The starting design is a nanobody of 126 residues, modelled against a CARDB domain-containing protein from Halobacteria, with its binding loops lying across the target's strands and neighbouring loops.

Target: MNSSNTDNTGDEDTAETDTTSDAPQFEVDEDAPGEFILLRNQPQEPGGVTVGDEFEIAVVLGNAGGESITGEVDVELVPPNEDSGVQTATIVVDDDDEIPSGAARFFTTGLFEATVAGDWELIAGTGIGQVYQTYDPIVTVEERPDD

Starting design: EVQLVESGGGLVQPGGSLRLSCAASGRTSGILYMAWYRQAPGKGRELVAGILFLDVINYADSVKGRFTISRDNAKNTLYLQMNSLRPEDTAVYYCAAALVVDPARGVVTEGDIEYWGQGTLVTVSS

Here is the predicted structure of the unmutated complex.
Amino acid sequence: MNSSNTDNTGDEDTAETDTTSDAPQFEVDEDAPGEFILLRNQPQEPGGVTVGDEFEIAVVLGNAGGESITGEVDVELVPPNEDSGVQTATIVVDDDDEIPSGAARFFTTGLFEATVAGDWELIAGTGIGQVYQTYDPIVTVEERPDD
Amino acid sequence: EVQLVESGGGLVQPGGSLRLSCAASGRTSGILYMAWYRQAPGKGRELVAGILFLDVINYADSVKGRFTISRDNAKNTLYLQMNSLRPEDTAVYYCAAALVVDPARGVVTEGDIEYWGQGTLVTVSS
Repeated sequence: MNSSNTDNTGDEDTAETDTTSDAPQFEVDEDAPGEFILLRNQPQEPGGVTVGDEFEIAVVLGNAGGESITGEVDVELVPPNEDSGVQTATIVVDDDDEIPSGAARFFTTGLFEATVAGDWELIAGTGIGQVYQTYDPIVTVEERPDD
Repeated sequence: EVQLVESGGGLVQPGGSLRLSCAASGRTSGILYMAWYRQAPGKGRELVAGILFLDVINYADSVKGRFTISRDNAKNTLYLQMNSLRPEDTAVYYCAAALVVDPARGVVTEGDIEYWGQGTLVTVSS
């Protein structure tokens, strides 16, 4: 069923609306409590990050359970070497931002600090039950160019 | 609780360029989909371009290669760069925003739009 072009008659816009993967898809257990899932992450700003910069990560959280969900989840930003500290951001999903069953919402992490050059990874922390799509590396931090 | 304000419309010659902006304000957390729609005189409103999940972009066939949608999430601002404009691009352009509540389909339709701007007029005259 990967070829969904079977209805190309009569309508002007048949090519742009029938895709199987324009957005992340995930299974919903309607009988289960709410469950946070991580659907997407990416740097908030294009254009790269240099040692010494601050930056944010955009995060899309979903709910794979059958009930609306609120709460707190962590994501962790892991530097390229063991001697640099992991940075944790807590994302608060309060009542104004509750996520209905099967839905998703956009959040940001707040500021991280680019302490060392290299490839950094963002991983799911406490409160996130499943991860569907992540970028690896989430950010490549460059040395300062005064060299 | 979300307000969308478009700007950047105007009169332009065929072949010219124009950049539309849409500033989102209010409770903008949770806006997962933003798009530009347009409505030409005497016609229905149609999707021009949309951006979902920060990086999933789709365009109407009639504007592919000429228009570029982008979103600055830090400023809650949506943009539409329109190049190689044609008289048939003449329309009122609307900013639209939605929460996506049906991930099994993977497609956002006009019926999913929760917030609309008041529109900005683009006139391409020869």

Residues are numbered sequentially along each chain, not by an antibody scheme. All structures and binding outcomes here are computed, with no affinity measurement behind them.

In the binder's CDR1, L32 rests on target V60, A104, R105 and F106, and R27 forms a salt bridge with target D96. In CDR2, F53 meets target P24, R40 and V60, L54 meets target Q42 and F106, and D55 pairs with target R40. Binder L52 and V56 lie against target A23 and D22, respectively, while P103 in CDR3 leans on target F26. Each step is compared with the running best, initially this design.

The first step, L32→K/G106→Y, is predicted to leave the binder holding the target less tightly. Lysine brings a charge to the largely nonpolar patch under L32, while tyrosine adds bulk at a CDR3 glycine that only grazes target D22, A23 and Q25. The variant cannot be placed reliably, and either substitution could be responsible. Neither is kept.

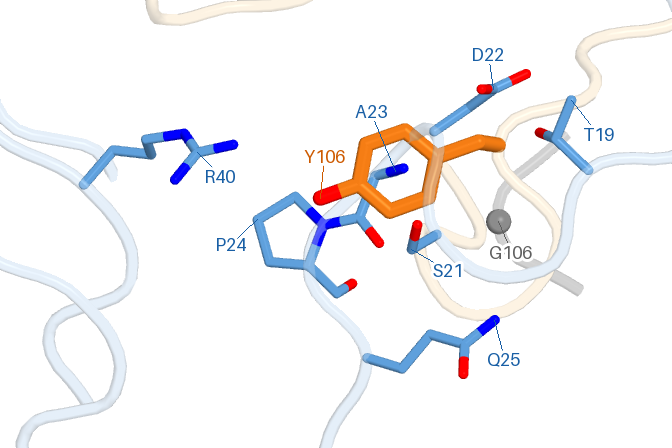
G106→Y is laid onto the earlier pose near target D22, A23 and Q25, with the old residue gray, the new one orange and target residues blue. Only one of the repeated predictions is pictured each time, with dashes for its possible hydrogen bonds; a bond that most other predictions lack is treated as absent in the text.

Introducing A104→Y into the binder decreases its predicted affinity. This CDR3 alanine makes only glancing contact with target Q25. A large ring may not fit there, although the model settles on no dependable arrangement that would show a clash. Alanine stays.

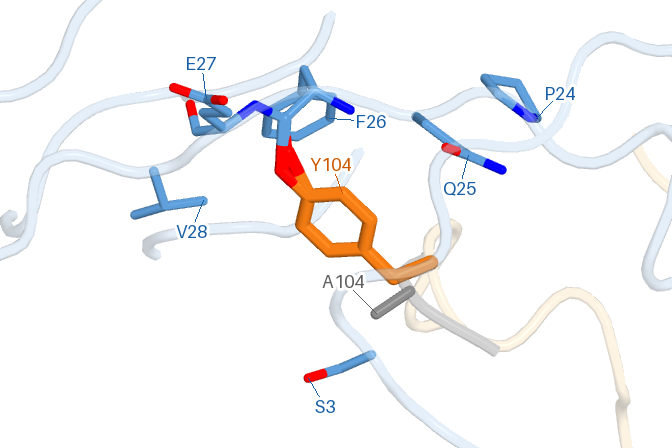
Binder A104→Y is shown with target P24, Q25, F26 and E27.

When L32→Q/V101→L is introduced, the modelled complex is weaker. Glutamine puts a polar amide where leucine covered target V60 and F106, and the CDR3 substitution enlarges a valine at the edge of target G102 and A103. The new contacts are uncertain, and this step cannot separate the two effects. The pair is dropped.

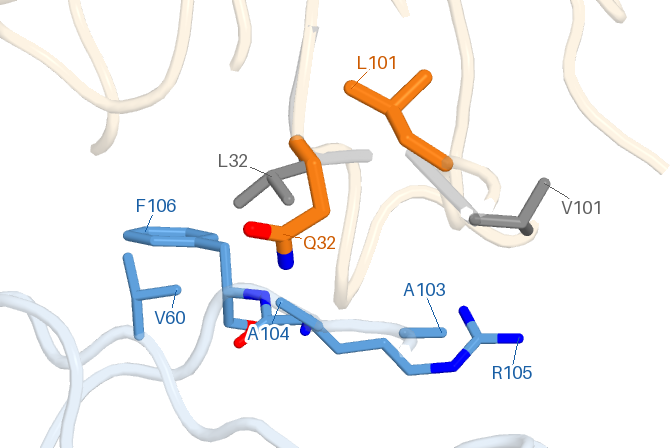
L32→Q/V101→L is laid onto the earlier pose beside target V60, A103, A104, R105 and F106.

V56→I probably leaves the binder attached about as tightly, according to the prediction. Isoleucine keeps valine's contact with target D22 and also reaches target R40. An extra methyl group seems to offer little between charged residues, and the starting design remains the running best.

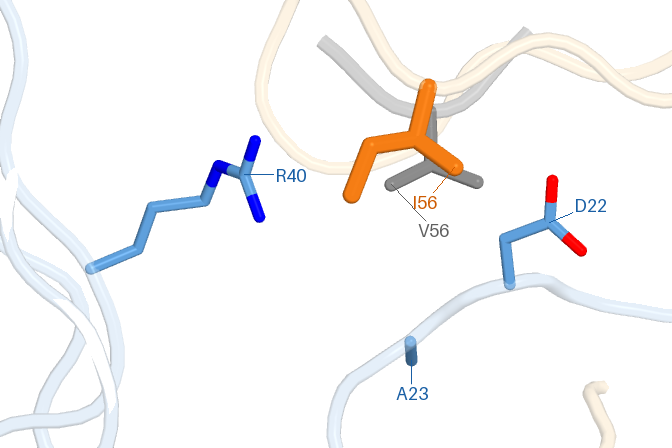
V56→I is shown with target D22, A23 and R40.

Introducing V56→N leaves the computed affinity essentially unchanged. Asparagine still lies against target D22 and adds a hydrogen bond to its backbone, while the binder shifts position. The new bond may only repay the cost of taking the amide out of water. Valine is retained.

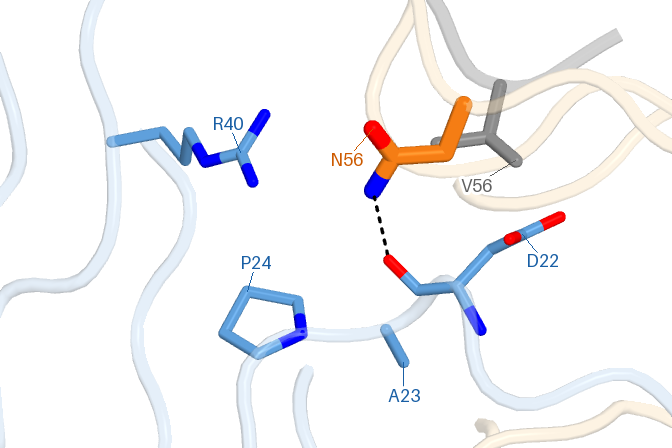
V56→N is shown with target D22, A23, P24 and R40.

When Y59→R/G106→M is introduced, the complex is predicted to be weaker. Binder Y59, in CDR2, has no persistent target contact, and G106 merely brushes the target loop around A23. No trustworthy pose emerges, so the contacts do not explain the loss. Both replacements of G106 have come with another substitution, which leaves the need for glycine unproven. The pair is set aside.

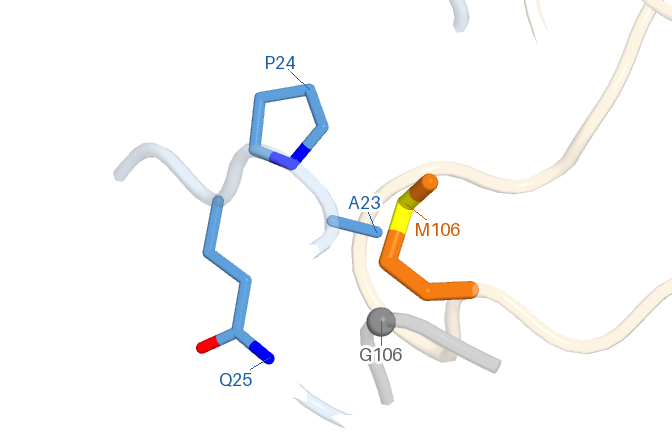
G106→M is shown with target A23, P24 and Q25.

On its own, L32→Q is expected to leave the binder gripping less tightly. Leucine's branched hydrocarbon suits the strand surface formed by target V60, A104, R105 and F106, whereas glutamine yields no well-defined placement. This substitution is thus enough to do harm without V101→L. Together with the lysine variant, it suggests that position 32 needs a nonpolar side chain, and leucine stays.

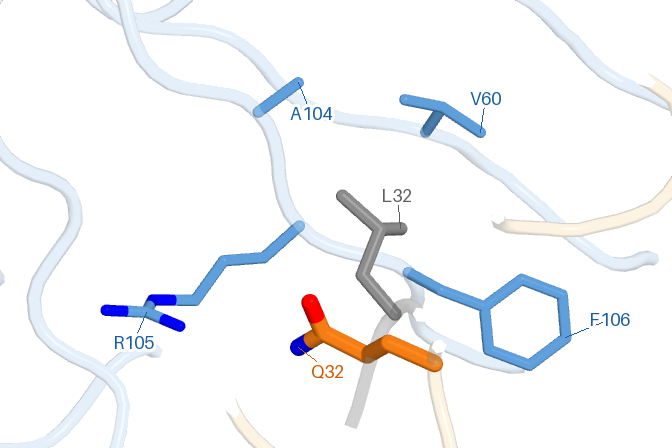
L32→Q is shown with target V60, A104, R105 and F106.

Introducing F53→D lowers the binder's predicted affinity. The phenyl ring lies against target P24, R40 and V60, and with aspartate the binder's position becomes uncertain. A carboxylate could in principle pair with target R40, but the ring's nonpolar surface is apparently worth more here. The running best is unchanged.

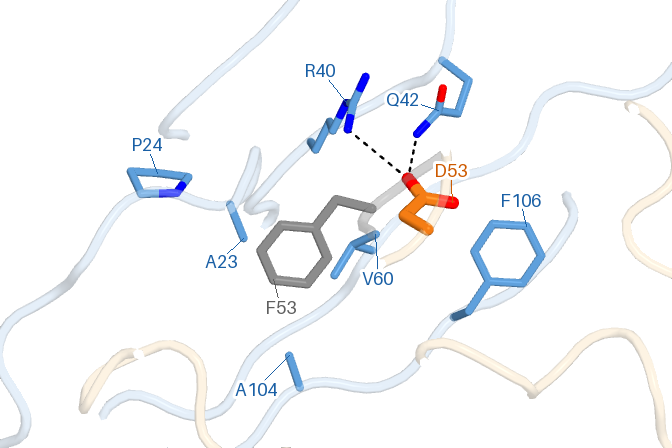
F53→D is shown with target P24, R40, Q42, V60 and F106.

When P103→L is introduced, the modelled complex is much tighter. Proline rested on target F26. In the shifted pose, leucine lies against target A104, and its backbone forms a hydrogen bond with the backbone of target G102. Proline restricts a loop's shape and lacks an amide hydrogen, so replacing it plausibly lets CDR3 align with the target chain. The gain comes even though binder R27 now sits near the similarly charged target R105. This variant becomes the running best.

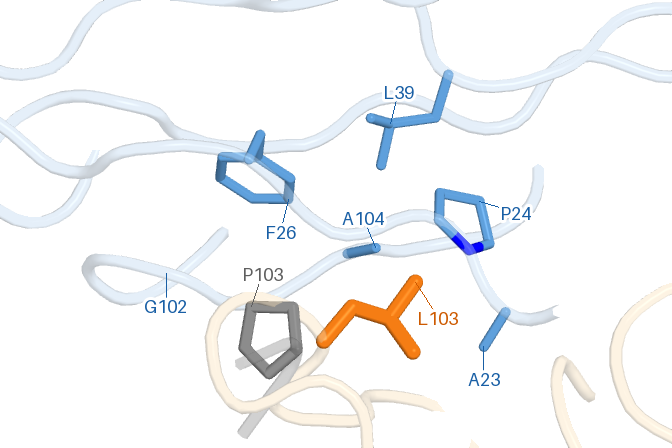
P103→L is shown with target F26, G102 and A104.

On that background, D102→Y/E110→Y is predicted to leave the binder holding far more tightly. Binder D102 only skimmed target G102 and A103, whereas Y102 settles against target P100 and A103. Binder E110 had no lasting contact, and Y110 lightly touches target A15 and T17. Elsewhere, binder L32 gains packing against target R105, binder N58 hydrogen-bonds to the backbone of target D18, and binder V108 meets target T19. Both the new packing and the removal of two negative charges from CDR3 may help against this acidic target, but neither substitution can be credited alone. Both are carried forward.

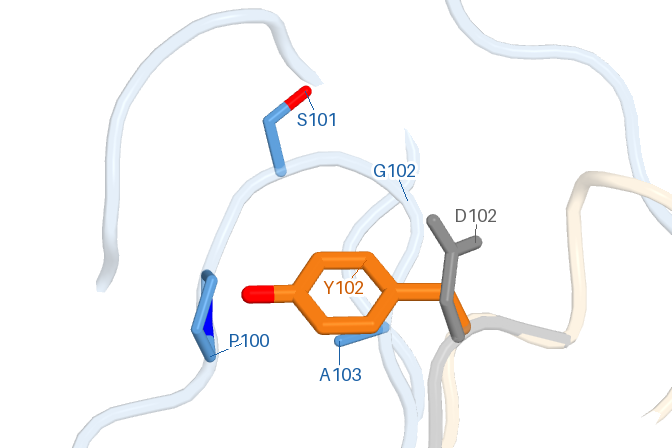
D102→Y is shown with target P100, S101, G102 and A103.

Introducing V56→D increases the computed affinity. Aspartate keeps the contact with target D22 and adds a salt bridge to target R40 and a hydrogen bond to the backbone of target A23. Binder L47, in the framework, also takes over from V108 against target T19. The charge pairing, which neither isoleucine nor asparagine could supply, seems to outweigh repulsion from target D22, though those variants were tried on an earlier background. D56 joins the running best.

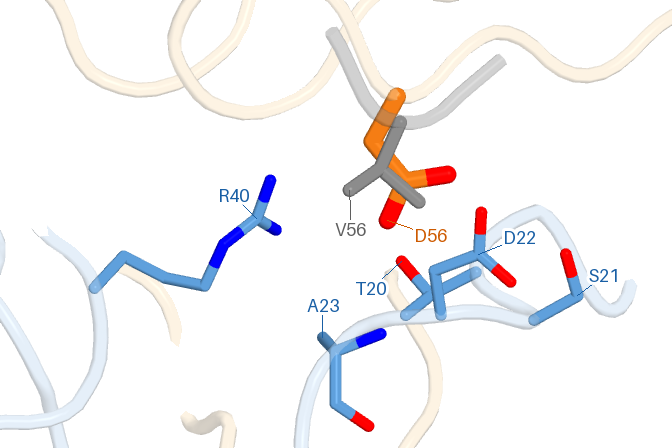
V56→D is shown with target S21, D22, A23 and R40.

When T109→S is introduced, the predicted complex is hardly different in strength. This CDR3 threonine grazes target E16 and T17, and serine grazes target D18 instead. Binder V108 gains contact with target T20, while binder D56 loses its bond to target A23. The missing methyl group appears unimportant at so peripheral a site, and the substitution is not adopted.

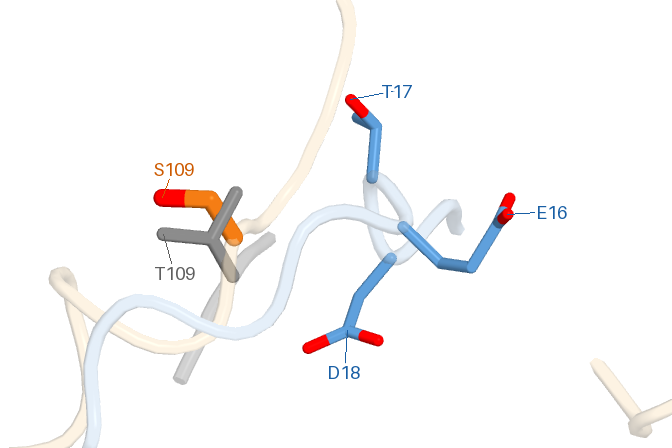
T109→S is shown with target E16, T17 and D18.

L54→F probably leaves the binder less tightly bound, as modelled. Phenylalanine touches the same target residues as leucine, Q42 and F106, and binder D55 gains a hydrogen bond to target Y135. However, the neighbouring binder F53 loses its packing on target N41, Q42 and A58. The larger side chain seems to unseat its neighbour, and leucine is kept.

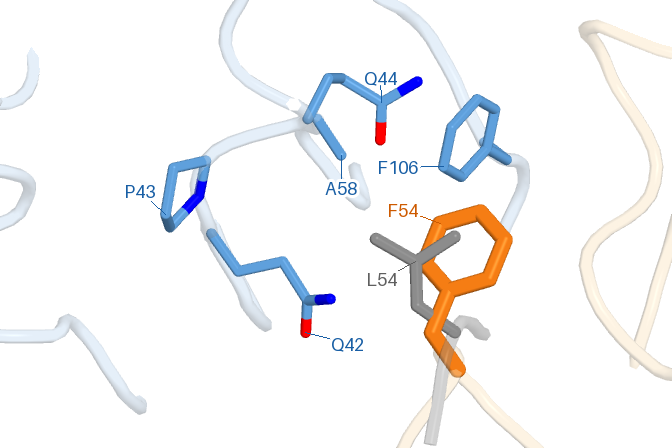
L54→F is shown with target Q42, A58 and F106.

Introducing G30→N/L99→F leaves the predicted affinity about where it was. In CDR1, G30 only brushed target F106, while asparagine lies against target F106 and F107. In CDR3, position 99 stays in marginal contact with target A104 and R105. Binder R27 loses its hydrogen bond to the backbone of target D96, which may offset the added packing. Neither substitution is carried forward.

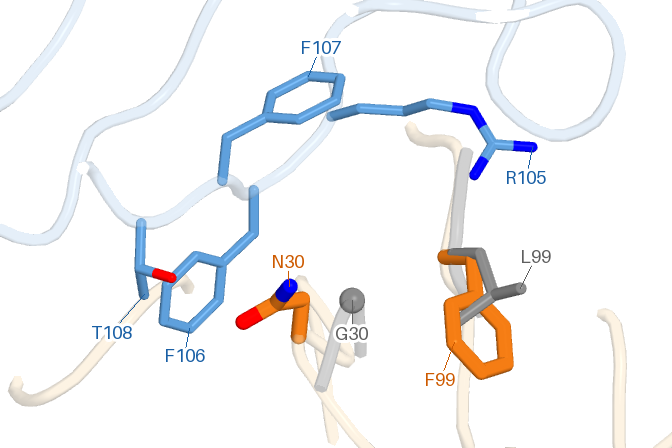
G30→N/L99→F is shown with target R105, F106, F107 and T108.

When G30→I/F53→W is introduced, the computed complex is weaker. Isoleucine makes firmer contact with target F106 than glycine did. Tryptophan keeps target R40 and V60 and reaches A23 and P24, but gives up target N41, Q42, A58, V59 and F106. Also lost are the salt bridge from binder D56 to target R40, the bond from binder R27 to target D96, and the contact of binder L32 with target R105. The indole may be too large for phenylalanine's site, although G30→I could share the responsibility. The pair is dropped.

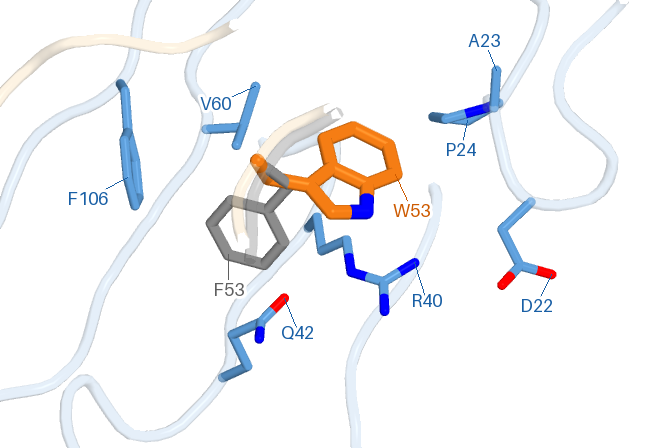
F53→W is shown with target A23, P24, R40, Q42 and V60.

The best design overall carries V56→D/D102→Y/P103→L/E110→Y and is predicted to bind far better than the start.

Final design: EVQLVESGGGLVQPGGSLRLSCAASGRTSGILYMAWYRQAPGKGRELVAGILFLDDINYADSVKGRFTISRDNAKNTLYLQMNSLRPEDTAVYYCAAALVVYLARGVVTYGDIEYWGQGTLVTVSS

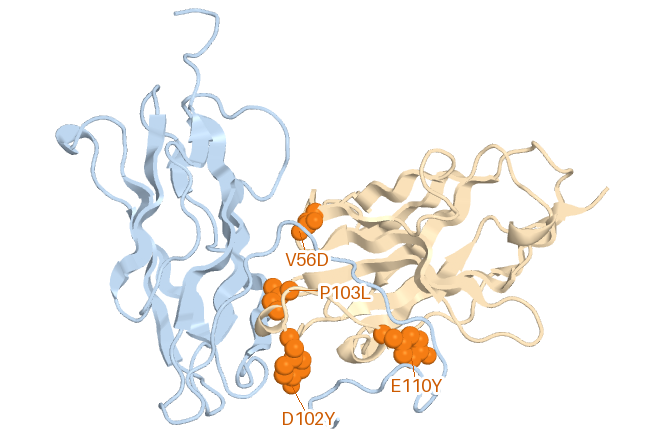
The final complex is shown with the target pale blue, the binder pale orange and the side chains that differ from the start as orange spheres.

Against this target, the predictions favor a closely fitted nonpolar core, with binder L32, F53 and L54 covering the strands around target Q42, V60 and F106. Beside that core, they favor aspartates at binder positions 55 and 56, both paired with target R40. In CDR3, they favor leucine over proline at 103, in a loop whose backbone at V101, L103 and A104 bonds to the backbone of target G102 and A104. Tyrosines at binder 102 and 110 are preferred to acids, at least as a pair.

The changes to avoid are a polar side chain at binder position 32, an acid at 53, and a large ring at 54 or 104, with tryptophan at 53 and bulk at 106 also suspect. Extra contact at the rim brings little predicted benefit when existing bonds are lost along with it.